Engineer: A lysine sits amid a helical face of our target, a DUF3231 family protein, where it meets both the framework and CDR3 of a nanobody.

The target is: MTSTHIPITSSELANIWNSYQEKSMMMRMLEHFIEHADEEEKQLLLMHYNSAAKTVEVIKSIFQQEGAVIPIGFTESDIHKGVSKLYDYMFNIMYLHMMTKVEMSLYSLFAGMSYRKDILELFIELTAQSQEINKQCTQFLLEKGVLSRPPFVSMPKEVHFIENTAL

The starting binder is: QVQLQESGGGLVQAGGSLRLSCAASGSDVSKYSMGWYRQAPGKEREFVAGILKTGIPAYADSVKGRFTISRDNDTVYLQMNSLKPEDTAVYYCAAERSFLSVSDDDYYYWGQGTQVTVSS

Co-folded model of the target and the binder:
């Protein structure tokens, strides 16, 4: 055993395992979206696809450095190319946007579960990546005039302690 | 501020090897991930290989098994073996504050590039 290597913990291994599966699956979805996208949408989707591809390669390298088998995930053999367009641009970008909401929470939790510097740094970067993708999707939907938000509500005019009977 | 200088490009026959170097200077280069990108005429710049500030390497599918990235303090190397005509491009070194960022304009320092030409 080398004195410079810190063993990976069970939670850290599980977290990169799950991140590999999720990112490799996301790449398959993006491949279909990109195949049918117009140039404006395609440019945004390719940026996210390339970033996901780099993420998958980083995670694979970590597994290999640990002498661990790379998890079963999804490859280009798991998608059928040349099929009819299944979704329009609004669905594609909103799907990606929605997934980043989940990812922002998940990767920040994984960072908080990390005790090895390389694992901690990975999940810090993935949290930031998810935030960046979210912002780009928001901007794209705004420019297309299709960003939807929850309804506005009236502001409270008083503050009260909740009554014991209100639950 | 980080300044980057590439070297080691040139002309090589298919199946040959080249070793690119990127010398980095500036404030605290150790805080950056380093990467190699390439741009062929009429094509967009594409990721080739990177090495995170933590030492983790990553490779594009098109170069896996043929290219090896390594880092020695302020210098990053790209060993390119089994070169193909499709590898012909200008190769750029980059220092990246966030290797996994989707945006390359706000977080990158770039070298001037070195030409790699692979003849058949």
């Amino acid at each position: 055993m080398t004195s410079t290597h810190i063993p990976i913990t069970s939670s850290e291994l599980a977290n990169i395992w799950n991140s590999y599966q999720e990112k490799s699956m996301m790449m398959r979805m993006l491949e279909h979206f990109i195949e049918h996208a117009d140039e404006e949408e395609k440019q945004l989707l390719l940026m996210h696809y390339n970033s996901a591809a780099k993420t998958v390669e980083v995670i694979k390298s970590i597994f290999q450095q640990e002498g661990a088998v790379i998890p079963i995930g999804f490859t280009e053999s798991d998608i059928h190319k040349g099929v009819s367009k299944l979704y329009d641009y609004m669905f594609n970008i909103m799907y990606l946007h929605m997934m980043t909401k989940v990812e922002m929470s998940l990767y920040s939790l994984f960072a908080g579960m990390s005790y090895r510097k390389d694992i901690l740094e990975l999940f810090i970067e993935l949290t930031a990546q998810s935030q960046e993708i979210n912002k780009q999707c928001t901007q794209f939907l705004l420019e297309k005039g299709v960003l939807s938000r929850p309804p506005f509500v009236s502001m409270p005019k008083e503050v009260h302690f909740i009554e014991n009977t209100a639950l | 501020q980080v300044q980057l200088q590439e070297s080691g490009g040139g002309l090589v026959q298919a199946g040959g090897s080249l070793r690119l170097s990127c010398a980095a200077s500036g404030s605290d280069v150790s805080k950056y991930s380093m990467g190699w990108y390439r741009q062929a005429p009429g094509k967009e710049r594409e990721f080739v290989a990177g090495i995170l500030k933590t030492g983790i390497p990553a490779y594009a599918d098109s170069v896996k098994g043929r290219f090896t990235i390594s880092r020695d303090n302020d210098t990053v190397y790209l060993q390119m073996n089994s070169l193909k005509p499709e590898d012909t491009a200008v190769y750029y070194c980059a220092a990246e504050r966030s290797f996994l960022s989707v945006s390359d304009d706000d977080y990158y320092y770039w070298g001037q590039g070195t030409q790699v030409t692979v003849s058949s």

Analyst: All the structures and binding effects we discuss are computed predictions, and none is measured. That lysine is target Lys54, with each chain numbered sequentially rather than by an antibody scheme.

Engineer: The first round is A58Y+S101H. Binder Ala58 rests against target Glu57, and binder Ser101 hydrogen-bonds to target Glu132. Should the pair go into affinity maturation?

Analyst: It's optional; predicted binding seems unaffected, so the starting design remains the current lead. The tyrosine spreads over target Lys54, Glu57 and Val58, and the histidine bonds to Lys54 instead of Glu132. Losses elsewhere, including binder Glu96's salt bridge to that lysine, may cancel the gains.

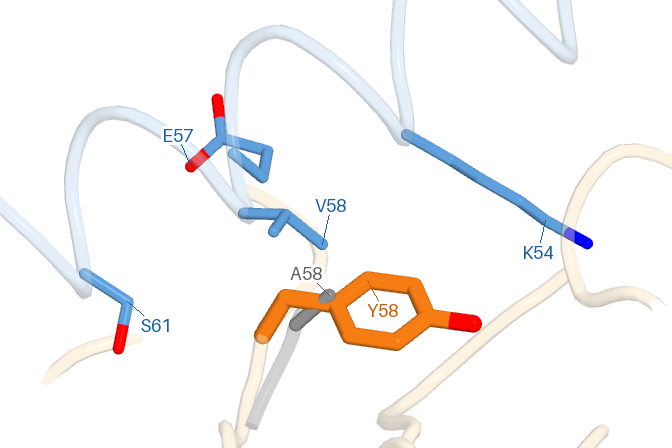
A58Y beside target Lys54, Glu57, Val58 and Ser61, with the old side chain gray, the new one orange and target residues blue. Dashes in these pictures mark polar contacts in a single prediction; the text goes by what most predictions agree on, which may be fewer bonds.

Engineer: Binder Ile56 lies against target Val58 and Ile62, and binder Pro57 makes a backbone hydrogen bond to target Ser61. Does I56E+P57M favour or disfavour binding?

Analyst: It strongly disfavours predicted binding, and no reliable pose emerges. A charge beside hydrophobic side chains may be costly, though the methionine could contribute.

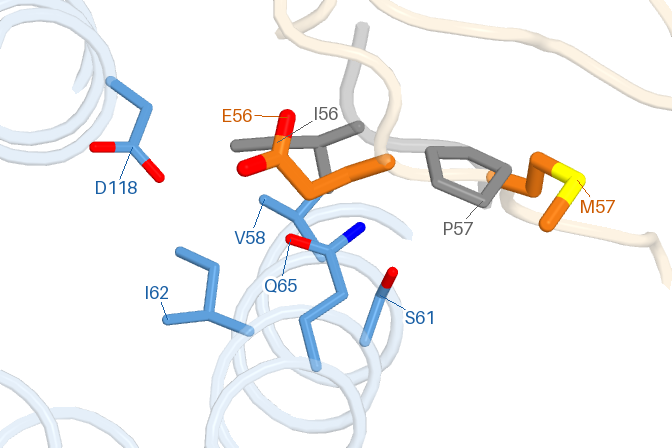
I56E+P57M with target Val58, Ser61, Ile62, Gln65 and Asp118.

Engineer: I56T+Y59F changes that same isoleucine, plus binder Tyr59, which grazes target Glu57. Should I expect a boost?

Analyst: Yes, a boost is predicted, and this becomes the current lead. The threonine only brushes target Val58, Ser61, Ile62, Gln65 and Asp118, while the phenylalanine still grazes Glu57. A small polar residue may suit this partly polar edge, but the contacts don't explain the gain or show which mutation supplies it.

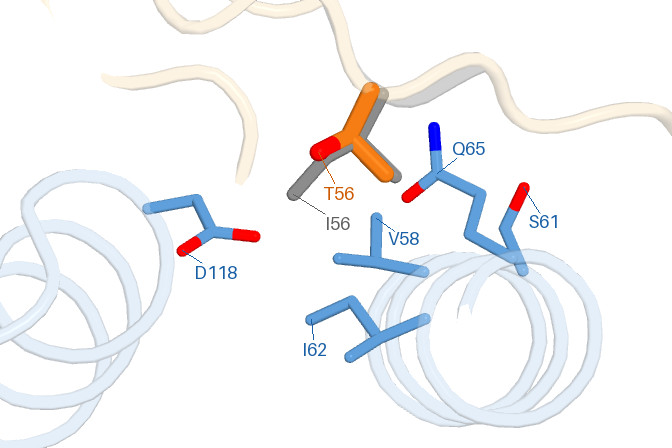
I56T among target Val58, Ser61, Ile62, Gln65 and Asp118.

Engineer: Should T54K+P57E+F99W go forward? Binder Thr54 touches target Lys117, Asp118 and Glu121, and the proline bonds to target Ser61. Binder Phe99 leans on target Lys54 and Val58, with backbone bonds to Lys54 and Glu125.

Analyst: No; it seems to undermine modelled binding severely. The binder has no dependable placement, so I can't separate the two new charges from the larger ring.

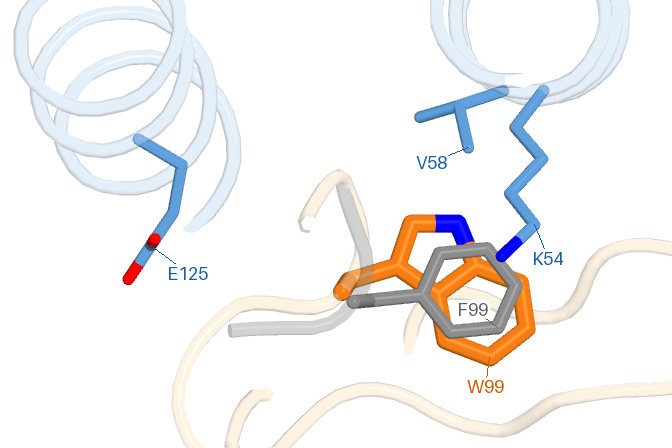
F99W near target Lys54, Val58 and Glu125.

Engineer: How does F99W alone, replacing the ring against target Lys54 and Val58, affect binding?

Analyst: It sharply disfavours binding in the prediction, again leaving the pose uncertain. This mutation is damaging by itself, probably because tryptophan is too bulky for the space phenylalanine fills.

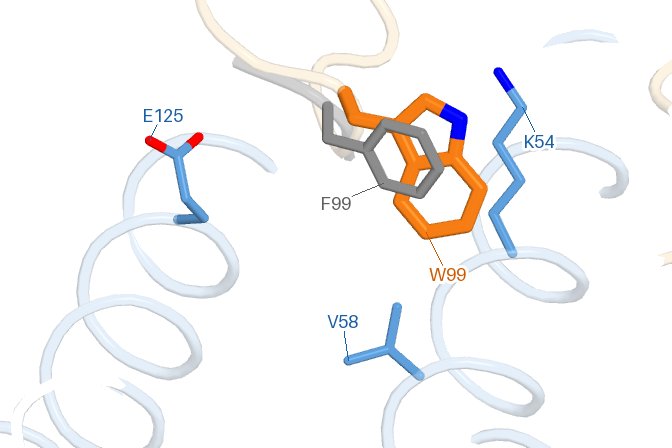
The single mutation F99W with target Lys54, Val58 and Glu125.

Engineer: Binder Leu100 nestles among target Lys54, Thr55, Glu125 and Leu126, with backbone bonds to Ser51, Glu125 and Gln129. Its neighbour Ser101 bonds to target Glu132. Should L100N+S101N boost binding?

Analyst: No, expect a steep decline. No convincing complex forms in the model. Asparagine plausibly cannot replace leucine's nonpolar packing, although the serine changes too.

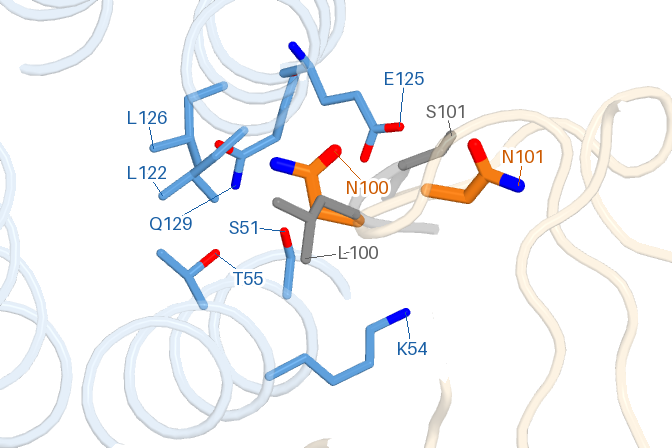
L100N+S101N with target Ser51, Lys54, Thr55, Leu122, Glu125, Leu126 and Gln129.

Engineer: Is T54K+T56L+S101E worth keeping? Binder Thr54 meets target Lys117, Asp118 and Glu121, binder Thr56 skims the patch around target Ile62, and the serine bonds to target Glu132.

Analyst: No; computed binding is much poorer, with no trustworthy pose. The new glutamate may repel target Glu132, and the new lysine would sit near target Lys117, but neither effect is isolated.

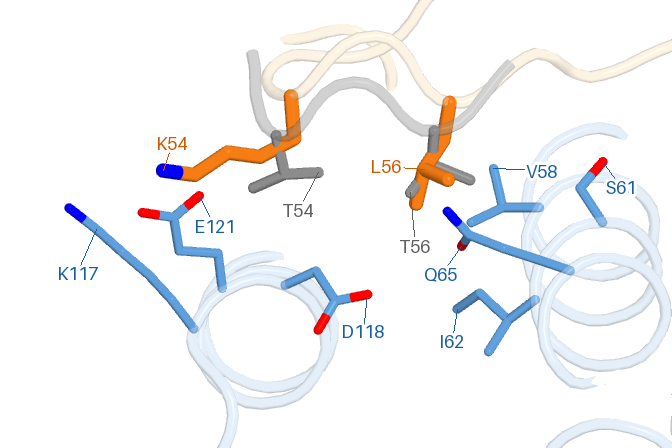
T54K+T56L with target Val58, Ser61, Ile62, Gln65, Lys117, Asp118 and Glu121.

Engineer: P57T+F59Y replaces the proline bonded to target Ser61 and the phenylalanine grazing target Glu57. Is that favourable?

Analyst: It disfavours predicted binding, so the current lead stands. Both the backbone bond and the glancing contact persist, leaving the decline unexplained by contacts.

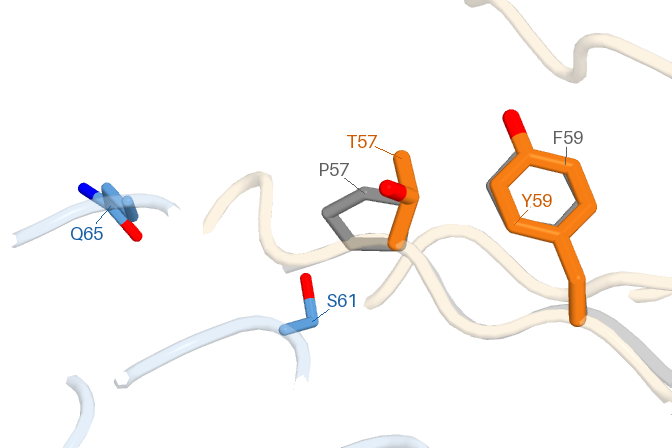
P57T+F59Y beside target Ser61 and Gln65.

Engineer: Should I expect a gain from F99Y+S103N? The phenylalanine sits against target Lys54 and Val58, while binder Ser103 hardly reaches target Met47 and Glu132.

Analyst: No, expect a large drop. The binding geometry is unresolved. As with tryptophan, an enlarged ring may fit poorly, here through an added hydroxyl, but S103N could share the blame.

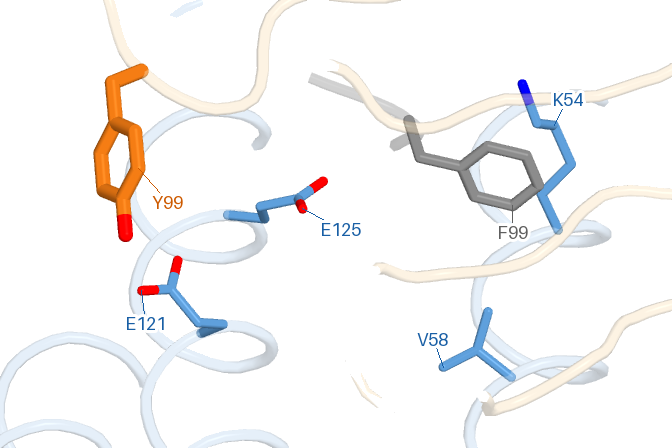
F99Y laid onto the earlier design's pose, with target Lys54, Val58, Glu121 and Glu125.

Engineer: Binder Leu52 contacts target Val58, whereas binder Thr56 and Ser103 touch the target only lightly. Should L52A+T56I+S103R advance?

Analyst: No; it seems to weaken predicted binding greatly, and the model finds no credible pose. Alanine may leave target Val58 less covered, though the restored isoleucine and bulky arginine complicate that reading.

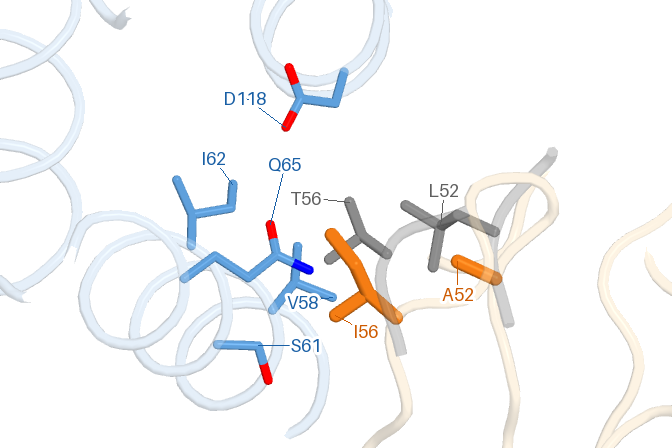
L52A+T56I with target Val58, Ser61, Ile62, Gln65 and Asp118.

Engineer: Binder Ser98 hydrogen-bonds to target Glu125. Does S98L favour or disfavour binding?

Analyst: It favours predicted binding and joins the current lead. Leucine gives up the hydrogen bond and lies against the same glutamate. Glutamate has a nonpolar stem, and covering it may be worth more than a hydrogen bond that competes with water.

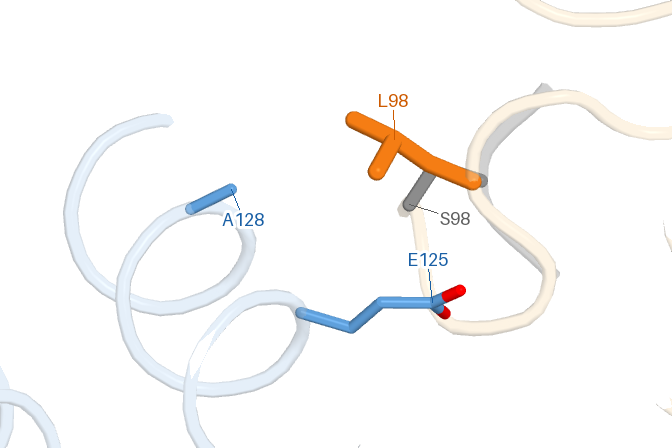
S98L beside target Glu125 and Ala128.

Engineer: In the current lead, binder Ala58 touches target Glu57 and Val58. Is A58P likely to boost binding?

Analyst: No, expect a large decline, with no well-defined pose. Proline restricts the backbone, and placing it straight after binder Pro57 may strain this stretch of CDR2.

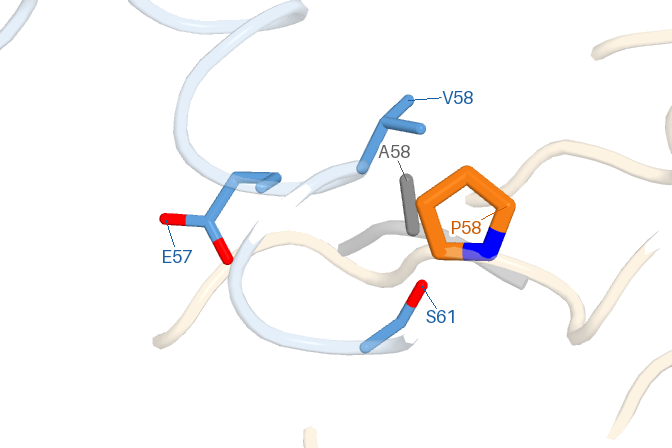
A58P with target Glu57, Val58 and Ser61.

Engineer: A58P+E96A changes that alanine along with binder Glu96, which forms a salt bridge with target Lys54. Should it go into maturation?

Analyst: No; modelled binding again falls far below the current lead's. The new proline touches target Glu57 and Val58, but the new alanine has no stable contact. The backbone bond to target Ser61 shifts from binder Pro57 to Thr56, and binder Thr54 loses target Glu121. That suggests the consecutive prolines displace CDR2.

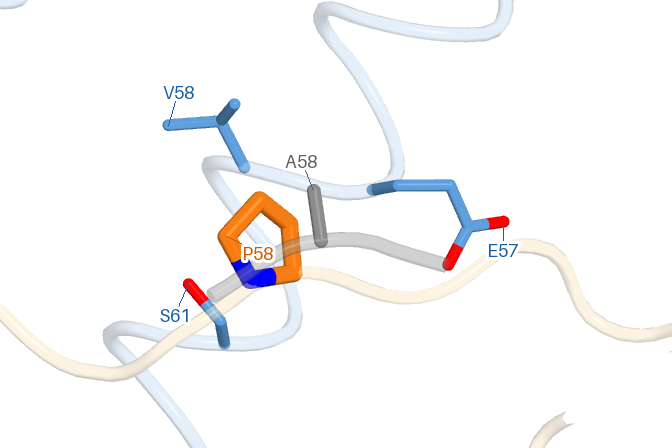
A58P, from A58P+E96A, beside target Glu57, Val58 and Ser61.

Engineer: What about A58L+L100K+V102T? The alanine meets target Glu57 and Val58, and the leucine fills the space by target Thr55 and Leu126. Binder Val102 contacts target His48, Ser51, Glu132 and Ile133, with a backbone bond to Glu132.

Analyst: It heavily disfavours computed binding, and the binder can't be placed with confidence. Putting charged or polar groups at two packing positions is a plausible cause, as is crowding at binder position 58.

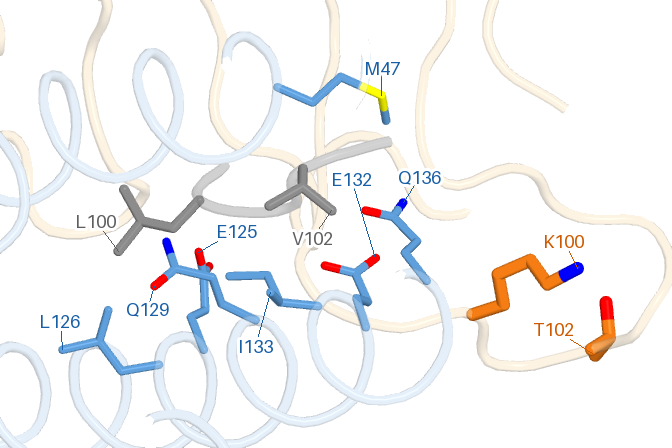
L100K+V102T laid onto the earlier design's pose, with target Met47, Glu125, Leu126, Gln129, Glu132, Ile133 and Gln136.

Engineer: Should I expect P57I+A58P+E96A to boost binding? The old residues supply, respectively, the backbone bond to target Ser61, packing against target Glu57 and Val58, and the bridge to target Lys54.

Analyst: Yes, a boost is predicted, and all three enter the current lead. Binder Ile57 keeps the backbone bond, Pro58 keeps the packing, and Ala96 makes no lasting contact. Only P57I separates this from A58P+E96A, so it makes the difference in this background. Removing the neighbouring proline probably lets Pro58 fit without displacing CDR2.

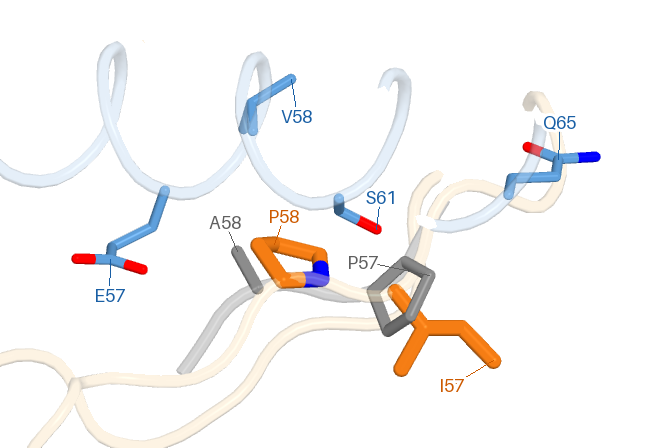
P57I+A58P with target Glu57, Val58, Ser61 and Gln65.

Engineer: Should T56Y+L100Y+V102D be carried forward? The threonine skims the patch around target Ile62, the leucine contacts target Lys54, Thr55, Glu125 and Leu126, and the valine meets target Ser51, Glu132 and Ile133.

Analyst: No; it seems to undermine predicted binding badly, leaving no reliable arrangement. The aspartate may repel target Glu132, and either tyrosine could crowd its site.

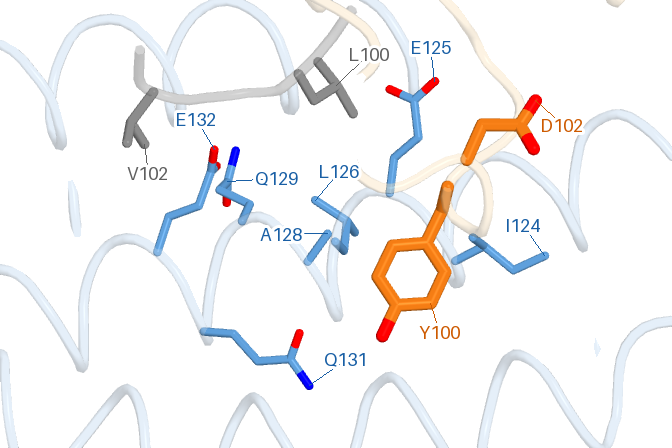
L100Y+V102D laid onto the earlier design's pose, with target Ile124, Glu125, Leu126, Ala128, Gln129, Gln131 and Glu132.

Engineer: Which design is best overall?

Analyst: The one carrying I56T+P57I+A58P+Y59F+E96A+S98L. Its predicted binding is far better than the starting design's, and its interface is modelled with confidence.

Its sequence is: QVQLQESGGGLVQAGGSLRLSCAASGSDVSKYSMGWYRQAPGKEREFVAGILKTGTIPFADSVKGRFTISRDNDTVYLQMNSLKPEDTAVYYCAAARLFLSVSDDDYYYWGQGTQVTVSS

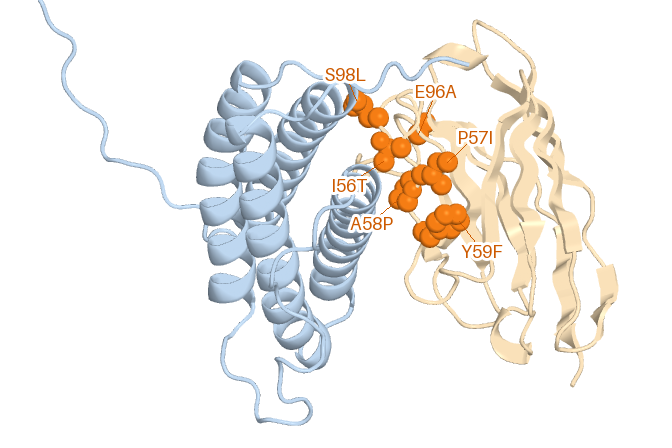
The whole final complex, with the target pale blue, the binder pale orange and side chains that differ from the start as orange spheres.

Engineer: What does this target want from a binder?

Analyst: The predictions favour a hydrophobic CDR3 held by backbone hydrogen bonds. Binder Leu98 covers target Glu125, binder Phe99 lies on target Lys54 and Val58, binder Leu100 reaches target Leu126, and binder Val102 meets target Ile133. Among them, the small polar Ser101 bonds to target Glu132. Binder Tyr37 and Tyr108 hydrogen-bond to target Lys54 while binder Phe47 packs against it, and the salt bridge from position 96 appears dispensable in this design.

In CDR2, they favour Leu52 against target Val58, small threonines at binder positions 54 and 56, and Ile57 followed by Pro58, preserving the backbone bond to target Ser61. Salt bridges join binder Lys53, Asp61 and Lys64 to target Glu121, Lys60 and Glu57, respectively.

They argue against tryptophan at binder position 99 and consecutive prolines at 57 and 58. Less certainly, because these mutations come in combinations, they also discourage tyrosine at 99 or 100, polar or charged residues at 100 and 102, acids at 56 or 101, and shrinking Leu52.